Q: The target is a CoA-binding domain-containing protein from Gemmataceae, possibly a single domain of it.

Target sequence: MAQPTIAIIGASADRAKFSNKAIRAYLKAGYTVYPVHPTATTIEGLTVYPNVAALPVSQLDRASLYLPPAIGVTVLPDLAKLQIGELYLNPGADGPEVIAKAQELGLNALQACSLIAAGFHDDPDA

Starting nanobody, numbered sequentially along the chain: QVQLQESGGGLVQAGGSLRLSCAASGSPLKFFFTGWYRQAPGKQREFVAISDDEDAEYAGSVKGRFTISRDNAKNTVYLQMNSLEPEDTAVYYCNVYTPSQHYWGQGTQVTVSA

The two are predicted to dock like this:
Amino acid sequence: MAQPTIAIIGASADRAKFSNKAIRAYLKAGYTVYPVHPTATTIEGLTVYPNVAALPVSQLDRASLYLPPAIGVTVLPDLAKLQIGELYLNPGADGPEVIAKAQELGLNALQACSLIAAGFHDDPDA
Amino acid sequence: QVQLQESGGGLVQAGGSLRLSCAASGSPLKFFFTGWYRQAPGKQREFVAISDDEDAEYAGSVKGRFTISRDNAKNTVYLQMNSLEPEDTAVYYCNVYTPSQHYWGQGTQVTVSA
């Protein structure tokens, strides 16, 4: 049986960062997790992909954005090339330009915390 | 049901400081992500800060000047705002992320004069 899939865009190796907490939460929730970061190679023992175009899949159940709006808006065209169930625009990534572009591209964008969506309301290791 | 009430806003000169408070009732804040957003006249609401009980993240424009914190015994979240600039003028809203829904306060006005 295939596990559900999520891409964490703006991943971080810093365990105090919410994008790192999300990686750990989704691993605990039984997801296959694809971290995306331009220069890191390994985060939480997972292979990191340098950009969305490099992801080894054509579809994702979820994508979760942890980028400042000016950067996050530039990633959306590549996400739109995938079949994505839900796109989470987390606090800090949920700028109006990102929301507007996601709507334009037909992405199913939600202004929501992807940690909450995984069933965690604090640090998954706390 | 969570109810949130902000206070501590006001008029301050550039370079000054204010501390905003957000008192919560209905549920303990200790178990939830809490945050601050702001809305300047004619602009859309924008992110300021988010925290859980241990860690916090900030918008780039406020990092190093603003600090989010909480007092779980008083069920209150705070935003300490230092080195205020006229561009910080806005209505500030606290919010709480719970499994059932996202709660917002009524807002408190902060005005920073040159």
């Amino acid at each position: 049986m295939a596990q559900p899939t999520i891409a964490i865009i703006g991943a971080s190796a810093d365990r105090a960062k919410f994008s790192n907490k999300a990686i750990r939460a989704y691993l605990k929730a039984g997801y296959t997790v694809y971290p995306v970061h331009p220069t890191a190679t390994t985060i939480e023992g997972l292979t990191v992909y340098p950009n969305v175009a490099a992801l080894p899949v054509s579809q994702l159940d979820r994508a979760s954005l942890y980028l400042p709006p000016a950067i996050g808006v530039t990633v959306l065209p590549d996400l739109a090339k995938l079949q994505i169930g839900e796109l989470y625009l987390n606090p800090g990534a949920d700028g109006p330009e990102v929301i507007a572009k996601a709507q334009e591209l037909g992405l199913n964008a939600l202004q929501a915390c992807s940690l909450i969506a995984a069933g965690f309301h604090d640090d998954p290791d706390a | 049901q969570v109810q949130l009430q902000e206070s501590g806003g006001g008029l301050v000169q550039a370079g000054g400081s204010l501390r905003l408070s957000c008192a919560a009732s209905g549920s303990p804040l200790k178990f939830f992500f809490t945050g601050w957003y702001r809305q300047a006249p004619g602009k859309q609401r924008e992110f300021v800060a988010i925290s859980d009980d241990e860690d916090a993240e900030y918008a780039g424009s406020v990092k190093g000047r603003f600090t989010i914190s909480r007092d779980n015994a008083k069920n209150t979240v705070y935003l300490q705002m230092n080195s205020l600039e006229p561009e910080d003028t806005a209505v500030y809203y606290c919010n709480v992320y719970t499994p059932s829904q996202h709660y917002w306060g009524q807002g408190t006005q902060v005005t920073v004069s040159a």

A: Every structure and binding outcome here comes from computation, not from experiment.

Q: The binder's F33, in CDR1, rests against target F18, C113, L115, I116, H121 and D122. Is the binder predicted to bind better with F33W?

A: No, far worse, and no reliable bound arrangement emerges. Phenylalanine is already closely surrounded, so the larger indole probably does not fit.

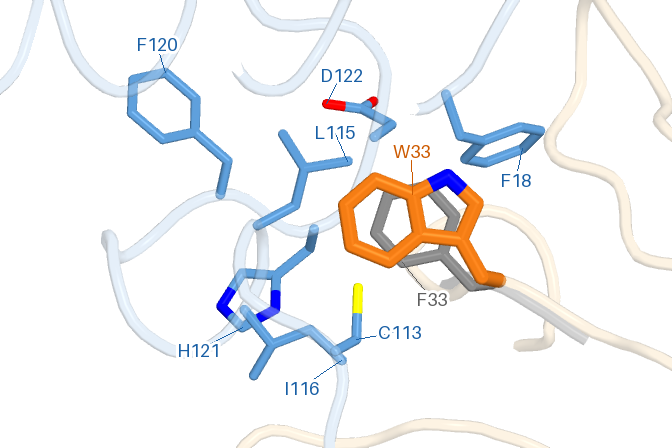
F33W near target F18, C113, I116 and H121, with the old side chain gray, the new one orange and target residues blue. The close-ups each come from a single predicted structure, whose polar contacts are dashed; the description keeps to bonds found in a majority of the models.

Q: In CDR2, D52 touches target F18 and forms a salt bridge with K21. Does D52V bring about stronger predicted binding than the parent sequence, still the starting design?

A: No, the two are about level. Valine gives up the salt bridge but keeps F18 and reaches target D122. The binder's D55 also pairs with K21, which may cushion the loss.

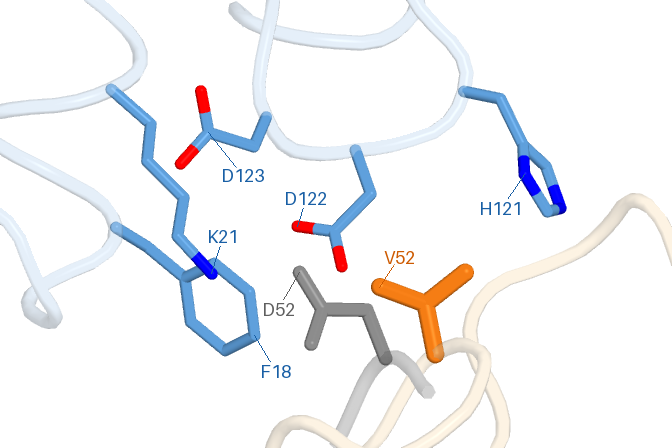
D52V with target F18, K21 and D122.

Q: I50, also in CDR2, lies against target F18 and P91. Does I50E improve the modelled complementarity?

A: No, predicted binding worsens sharply, with no dependable placement on the target. A carboxylate between two nonpolar rings would likely shed water without finding a partner.

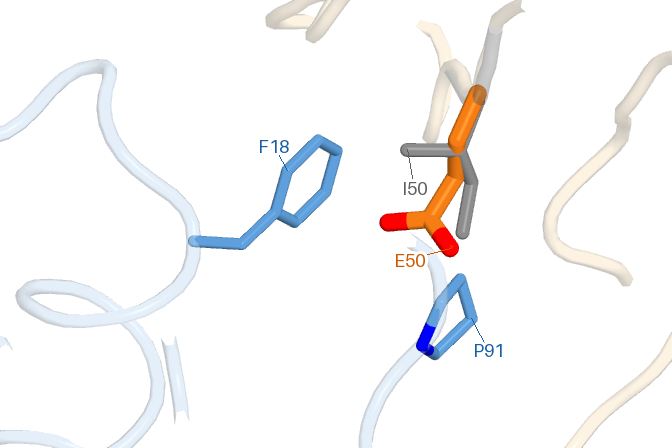
I50E laid onto the earlier design's pose, beside target F18 and P91.

Q: A56 in CDR2 only grazes target F18. Is binding expected to be better with A56I?

A: No, far worse, and the complex cannot be modelled with confidence. So faint a contact does not explain this, though a branched side chain might disturb the loop.

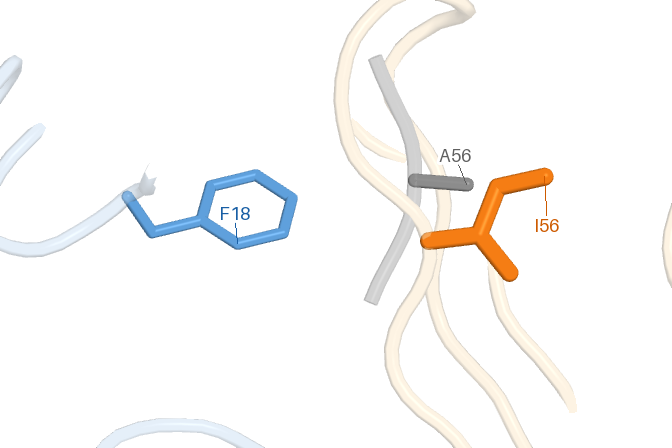
A56I near target F18.

Q: F31 in CDR1 hydrogen-bonds through its backbone to target H121, while H102 in CDR3 has no lasting contact. Do F31R and H102Q together strengthen predicted binding?

A: Yes, and this mutant becomes the parent sequence. R31 keeps the backbone bond, leans on H121 and adds a salt bridge to target D122. Q102 hydrogen-bonds to the backbone of target Q111. A positive charge plausibly suits the target's acidic tail, but either substitution could be responsible.

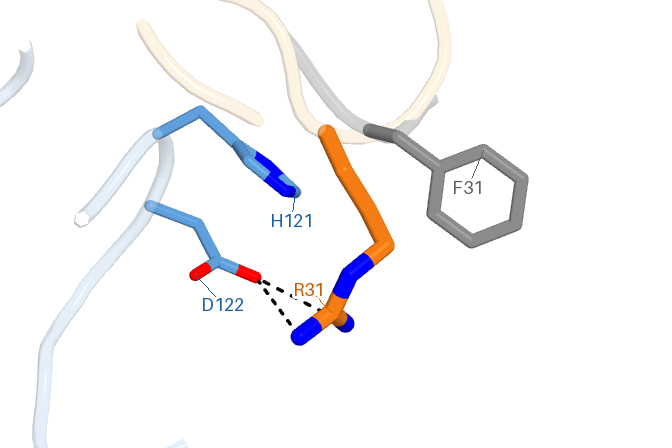
F31R with target H121 and D122.

Q: D55 in CDR2 touches target A16, forms a salt bridge with K21 and sits near the like-charged D123. Does D55Y improve the modelled fit?

A: No, predicted binding worsens. Tyrosine lies against target A16, K17 and F18, but the link to K21 is gone. The added packing apparently cannot replace a polar partner for that lysine.

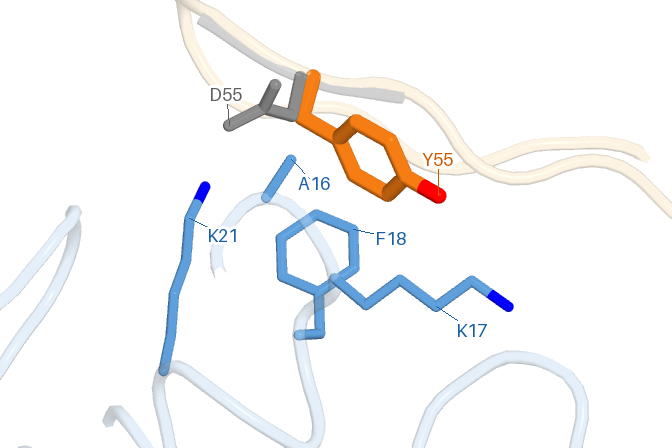
D55Y with target A16, K17, F18 and K21.

Q: The binder's D52 contacts target F18 and K21, and Y97 in CDR3 rests on P91. Is predicted binding better with D52E and Y97W?

A: No, about the same. E52 keeps both contacts and touches target D122, while W97 extends to Q111 and A112. However, the binder's R31 loses its hydrogen bond to H121 and salt bridge to D122, so gains and losses may cancel.

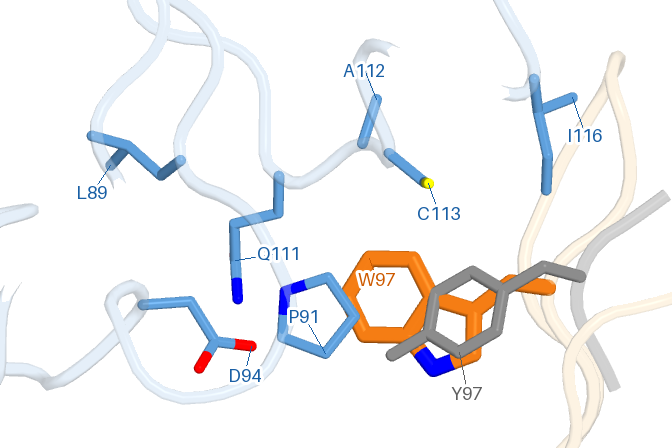
Y97W with target P91, Q111 and A112.

Q: Back at I50, against target F18 and P91, does I50K give stronger predicted binding than the parent sequence?

A: No, it weakens greatly. Lysine retains both contacts and hydrogen-bonds to the P91 backbone, while the binder's R31 loses its bonds to H121 and D122. One hydrogen bond probably cannot pay for putting a charge on this nonpolar patch.

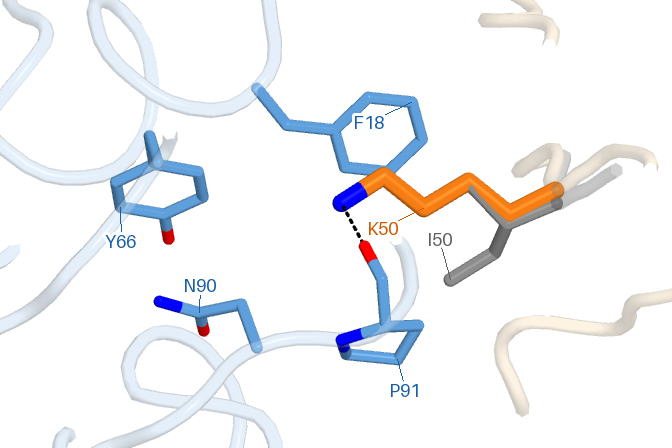
I50K with target F18, Y66, N90 and P91.

Q: P99 in CDR3 now just brushes target I116. Does P99R improve complementarity in the model?

A: Yes, predicted binding improves, and R99 joins the parent sequence. It rests on target A117, and its backbone hydrogen-bonds to D123. The binder also shifts, with R31 and F32 trading contacts at target H121 for new ones at D122 and P124. Unlike proline, arginine has a backbone NH to donate, which may help it engage the tail.

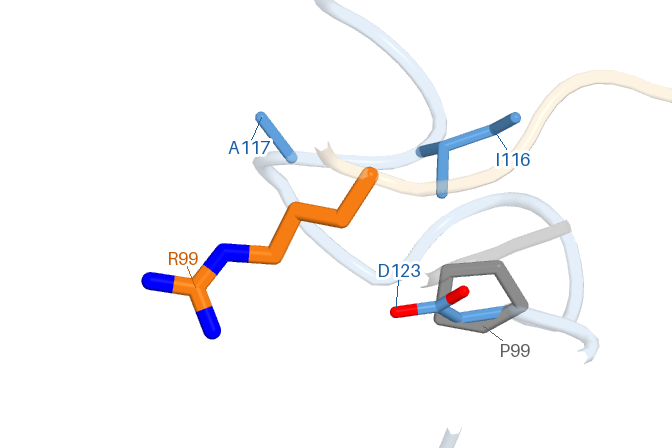
P99R with target I116, A117 and D123.

Q: In this shifted pose, I50 still meets target F18 and P91. Is the binder expected to bind better with I50R?

A: No, worse. Like lysine, arginine keeps both contacts and bonds to the P91 backbone. With glutamate also unfavorable, the patch seems to resist charge of either sign.

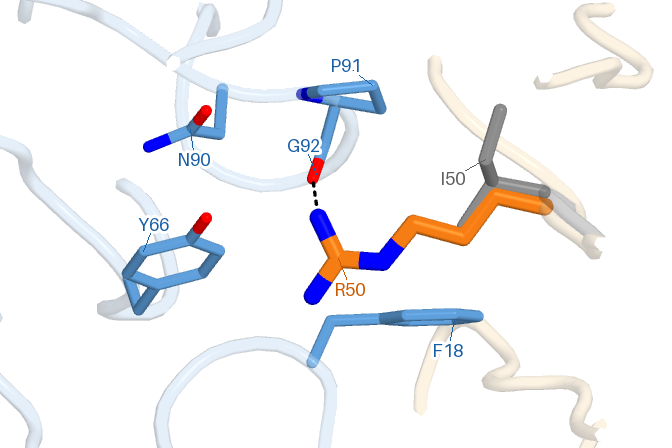
I50R with target F18, Y66, P91 and G92.

Q: T98 in CDR3 sits against target P124 and D125, hydrogen-bonding to the latter. Does T98I bring about stronger predicted binding?

A: No, it weakens. Isoleucine makes no persistent contact, and the binder's R31 loses its backbone bond to target D122. A larger, wholly nonpolar side chain likely suits the acidic tail less well.

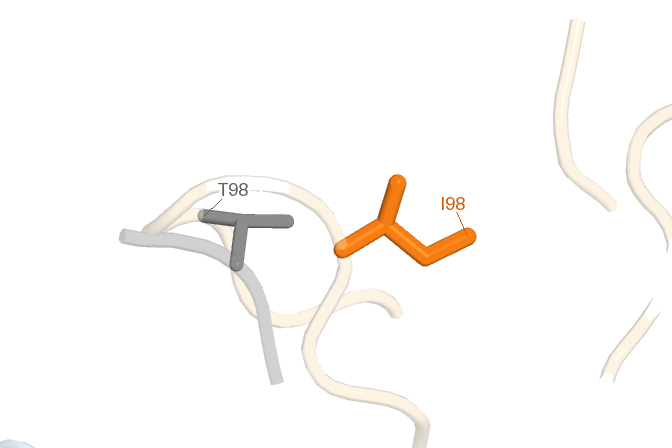
T98I with the old binder laid onto the new pose, and no target residue near enough to draw.

Q: The binder's R31 holds target D122 by packing, a backbone hydrogen bond and a salt bridge, and T98 meets P124 and D125. Do R31Y and T98G improve the modelled interface?

A: No, predicted binding worsens. Y31 only skims target H121 and D123, G98 hardly reaches I116, and the binder's F32 leaves D122 and P124. A loosened hold on the tail is the likely cause, though the two substitutions cannot be separated.

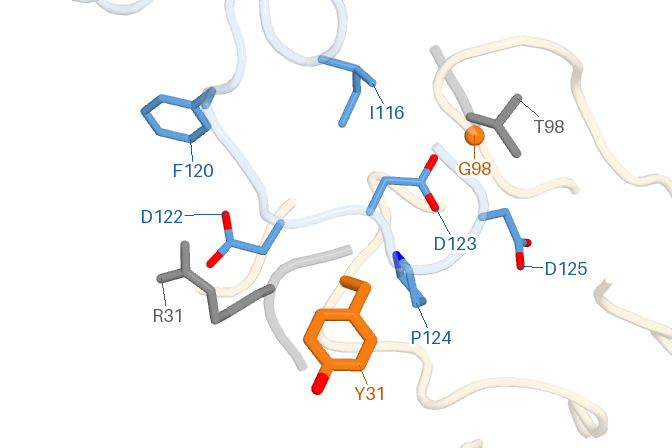
R31Y and T98G with target I116, D122, D123, P124 and D125.

Q: What about I50M, at the contact with target F18 and P91: is predicted binding better?

A: No, about the same, so isoleucine stays. Methionine touches the same two residues, consistent with this site preferring an uncharged, hydrophobic side chain.

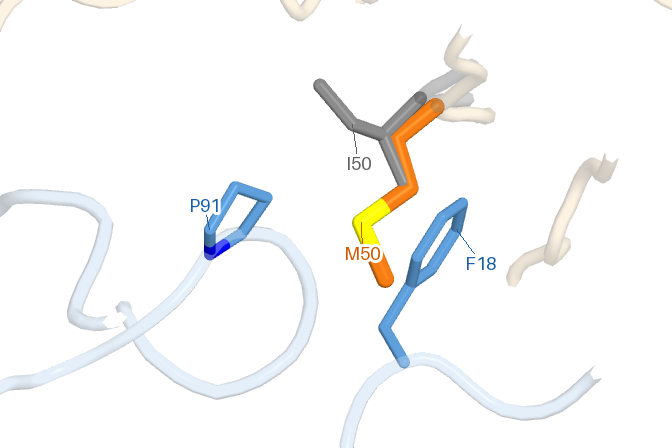
I50M with target F18 and P91.

Q: Alongside I50 on target F18 and P91, the binder's D52 now touches F18, pairs with K21 and hydrogen-bonds to H121. Do I50L and D52T strengthen predicted binding?

A: No, it falls steeply. L50 keeps its contacts, but T52 drops K21 and H121 and bonds to target D122. The pose moves, the binder's R31 loses D122, and its E54 and D55 end up near that same acid. This rearrangement may explain the drop, but neither substitution is tested alone.

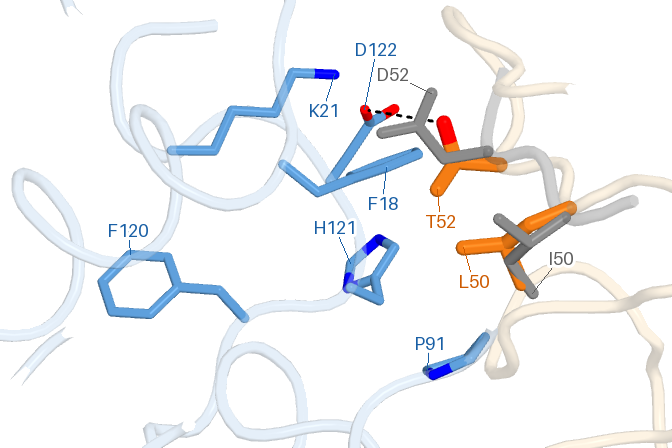
I50L and D52T with target F18, K21, P91, H121 and D122.

Q: F32 in CDR1 lies against target D122 and P124. Does F32L improve the modelled complementarity?

A: Yes, predicted binding improves, and L32 is carried forward. Leucine keeps both contacts. The binder's R99 gains a hydrogen bond to the backbone of target A117, while T98 loses its bond to D125. The smaller side chain may let the loops settle better, though the contacts give no clear reason.

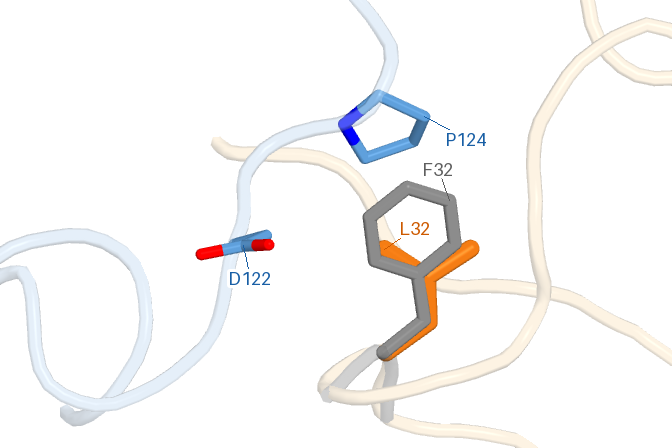
F32L with target D122 and P124.

Q: The binder's D55 touches target A16 and F18 and keeps its salt bridge to K21. Is binding expected to be better with D55S?

A: No, about the same, and aspartate is retained. Serine hydrogen-bonds to K21 and the A16 backbone and still touches F18. Set beside the tyrosine mutant, this suggests that a small polar partner for K21 is enough, charged or not.

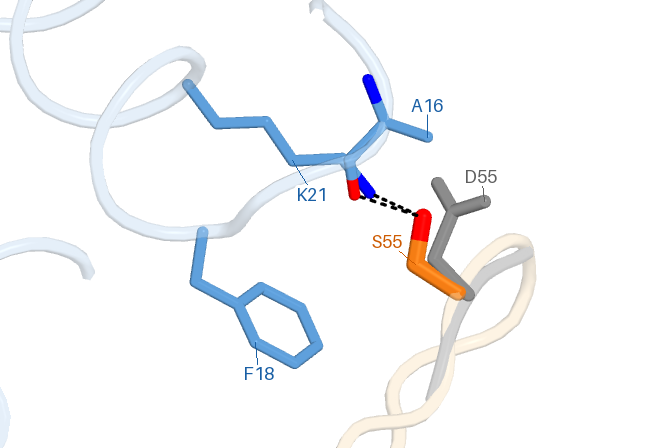
D55S with target A16, F18 and K21.

Q: T98 still rests on target P124 and D125. Does T98R give stronger predicted binding than the parent sequence?

A: No, much weaker. Arginine makes only glancing contact with target D122 and P124, and the binder's R31 loses its backbone bond and packing at D122. Despite the acids nearby, threonine's compact shape seems to matter more than a complementary charge.

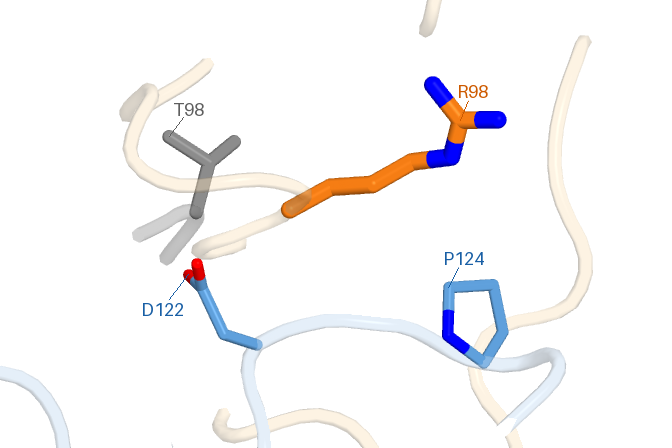
T98R near target D122 and P124, with the old binder laid onto the new pose.

Q: The binder's F33 is surrounded by target F18, C113, L115, I116 and H121. Does F33M improve the modelled fit?

A: Yes, predicted binding improves, and M33 enters the parent sequence. Methionine keeps all those contacts except L115. Given the tryptophan result, this pocket probably prefers a slim, flexible hydrophobic chain to extra bulk.

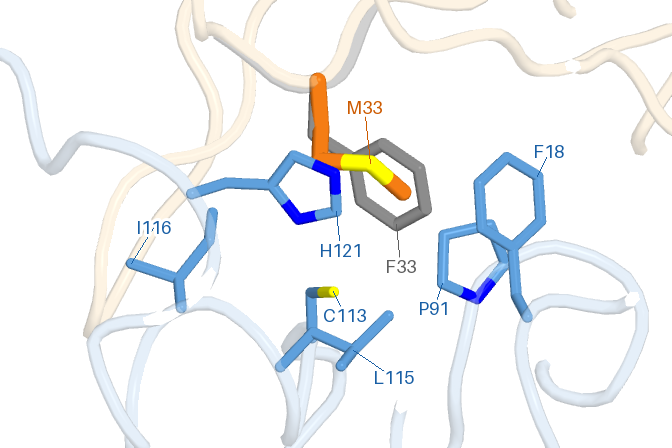
F33M with target F18, C113, L115, I116 and H121.

Q: K30 in CDR1 scarcely touches target D122, and D52 engages F18, K21 and H121. Is predicted binding better with K30Y and D52Y?

A: No, far worse. Y30 finds no stable contact. Y52 keeps F18 and H121 and reaches target L115 and I116, but gives up K21. The binder's M33 loses H121, L32 loses D122, and R31 loses its backbone bond there. Y52 may crowd the pocket M33 occupies, although K30Y could also contribute.

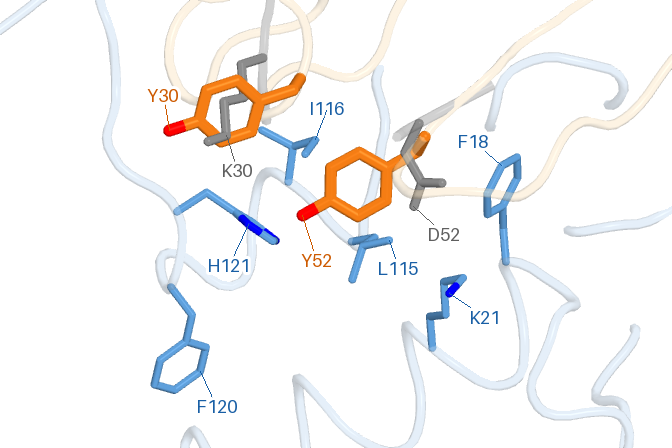
K30Y and D52Y with target F18, K21, L115, I116 and H121.

Q: Which design comes out best overall?

A: The one carrying F31R, F32L, F33M, P99R and H102Q. It is predicted to bind far better than the start, with a confidently modelled interface.

Final sequence: QVQLQESGGGLVQAGGSLRLSCAASGSPLKRLMTGWYRQAPGKQREFVAISDDEDAEYAGSVKGRFTISRDNAKNTVYLQMNSLEPEDTAVYYCNVYTRSQQYWGQGTQVTVSA

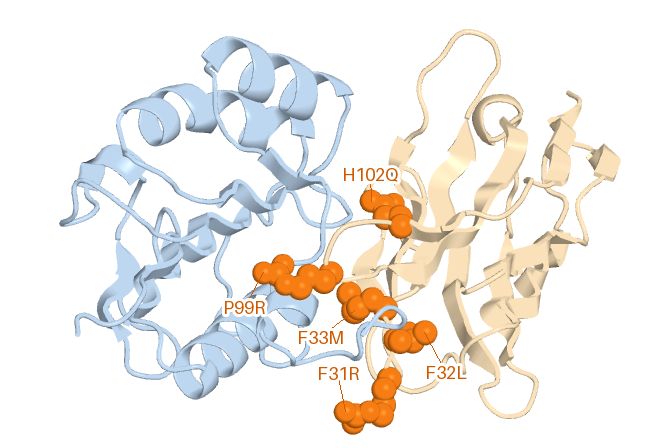
The whole final complex, with the target pale blue, the binder pale orange and side chains that differ from the start as orange spheres.

Q: What does this target want from a binder?

A: The predictions favor a hydrophobic center of moderate size. Methionine at binder position 33 suits the pocket of target F18, C113, I116 and H121, and isoleucine or methionine at 50 covers F18 and P91. Beside these, the binder's F47 and Y97 rest on P91 and its Y37 bonds to D94, though none is varied alone.

They also favor a hold on the target's acidic tail, D122 to D125, with arginine at binder position 31, leucine at 32, threonine at 98 and arginine at 99. Q102, which arrives together with R31, adds a bond to the backbone of target Q111. Facing target K21, position 55 does best with a small polar residue such as aspartate or serine. Position 52 tolerates valine in the starting design, but its aspartate ends up linking K21 and H121.

The models argue against charge at binder position 50, tryptophan at 33, isoleucine at 56, tyrosine at 55 and larger residues at 98. Extra contacts alone do not ensure better predicted binding, especially when they come at the cost of the binder's hold on target D122.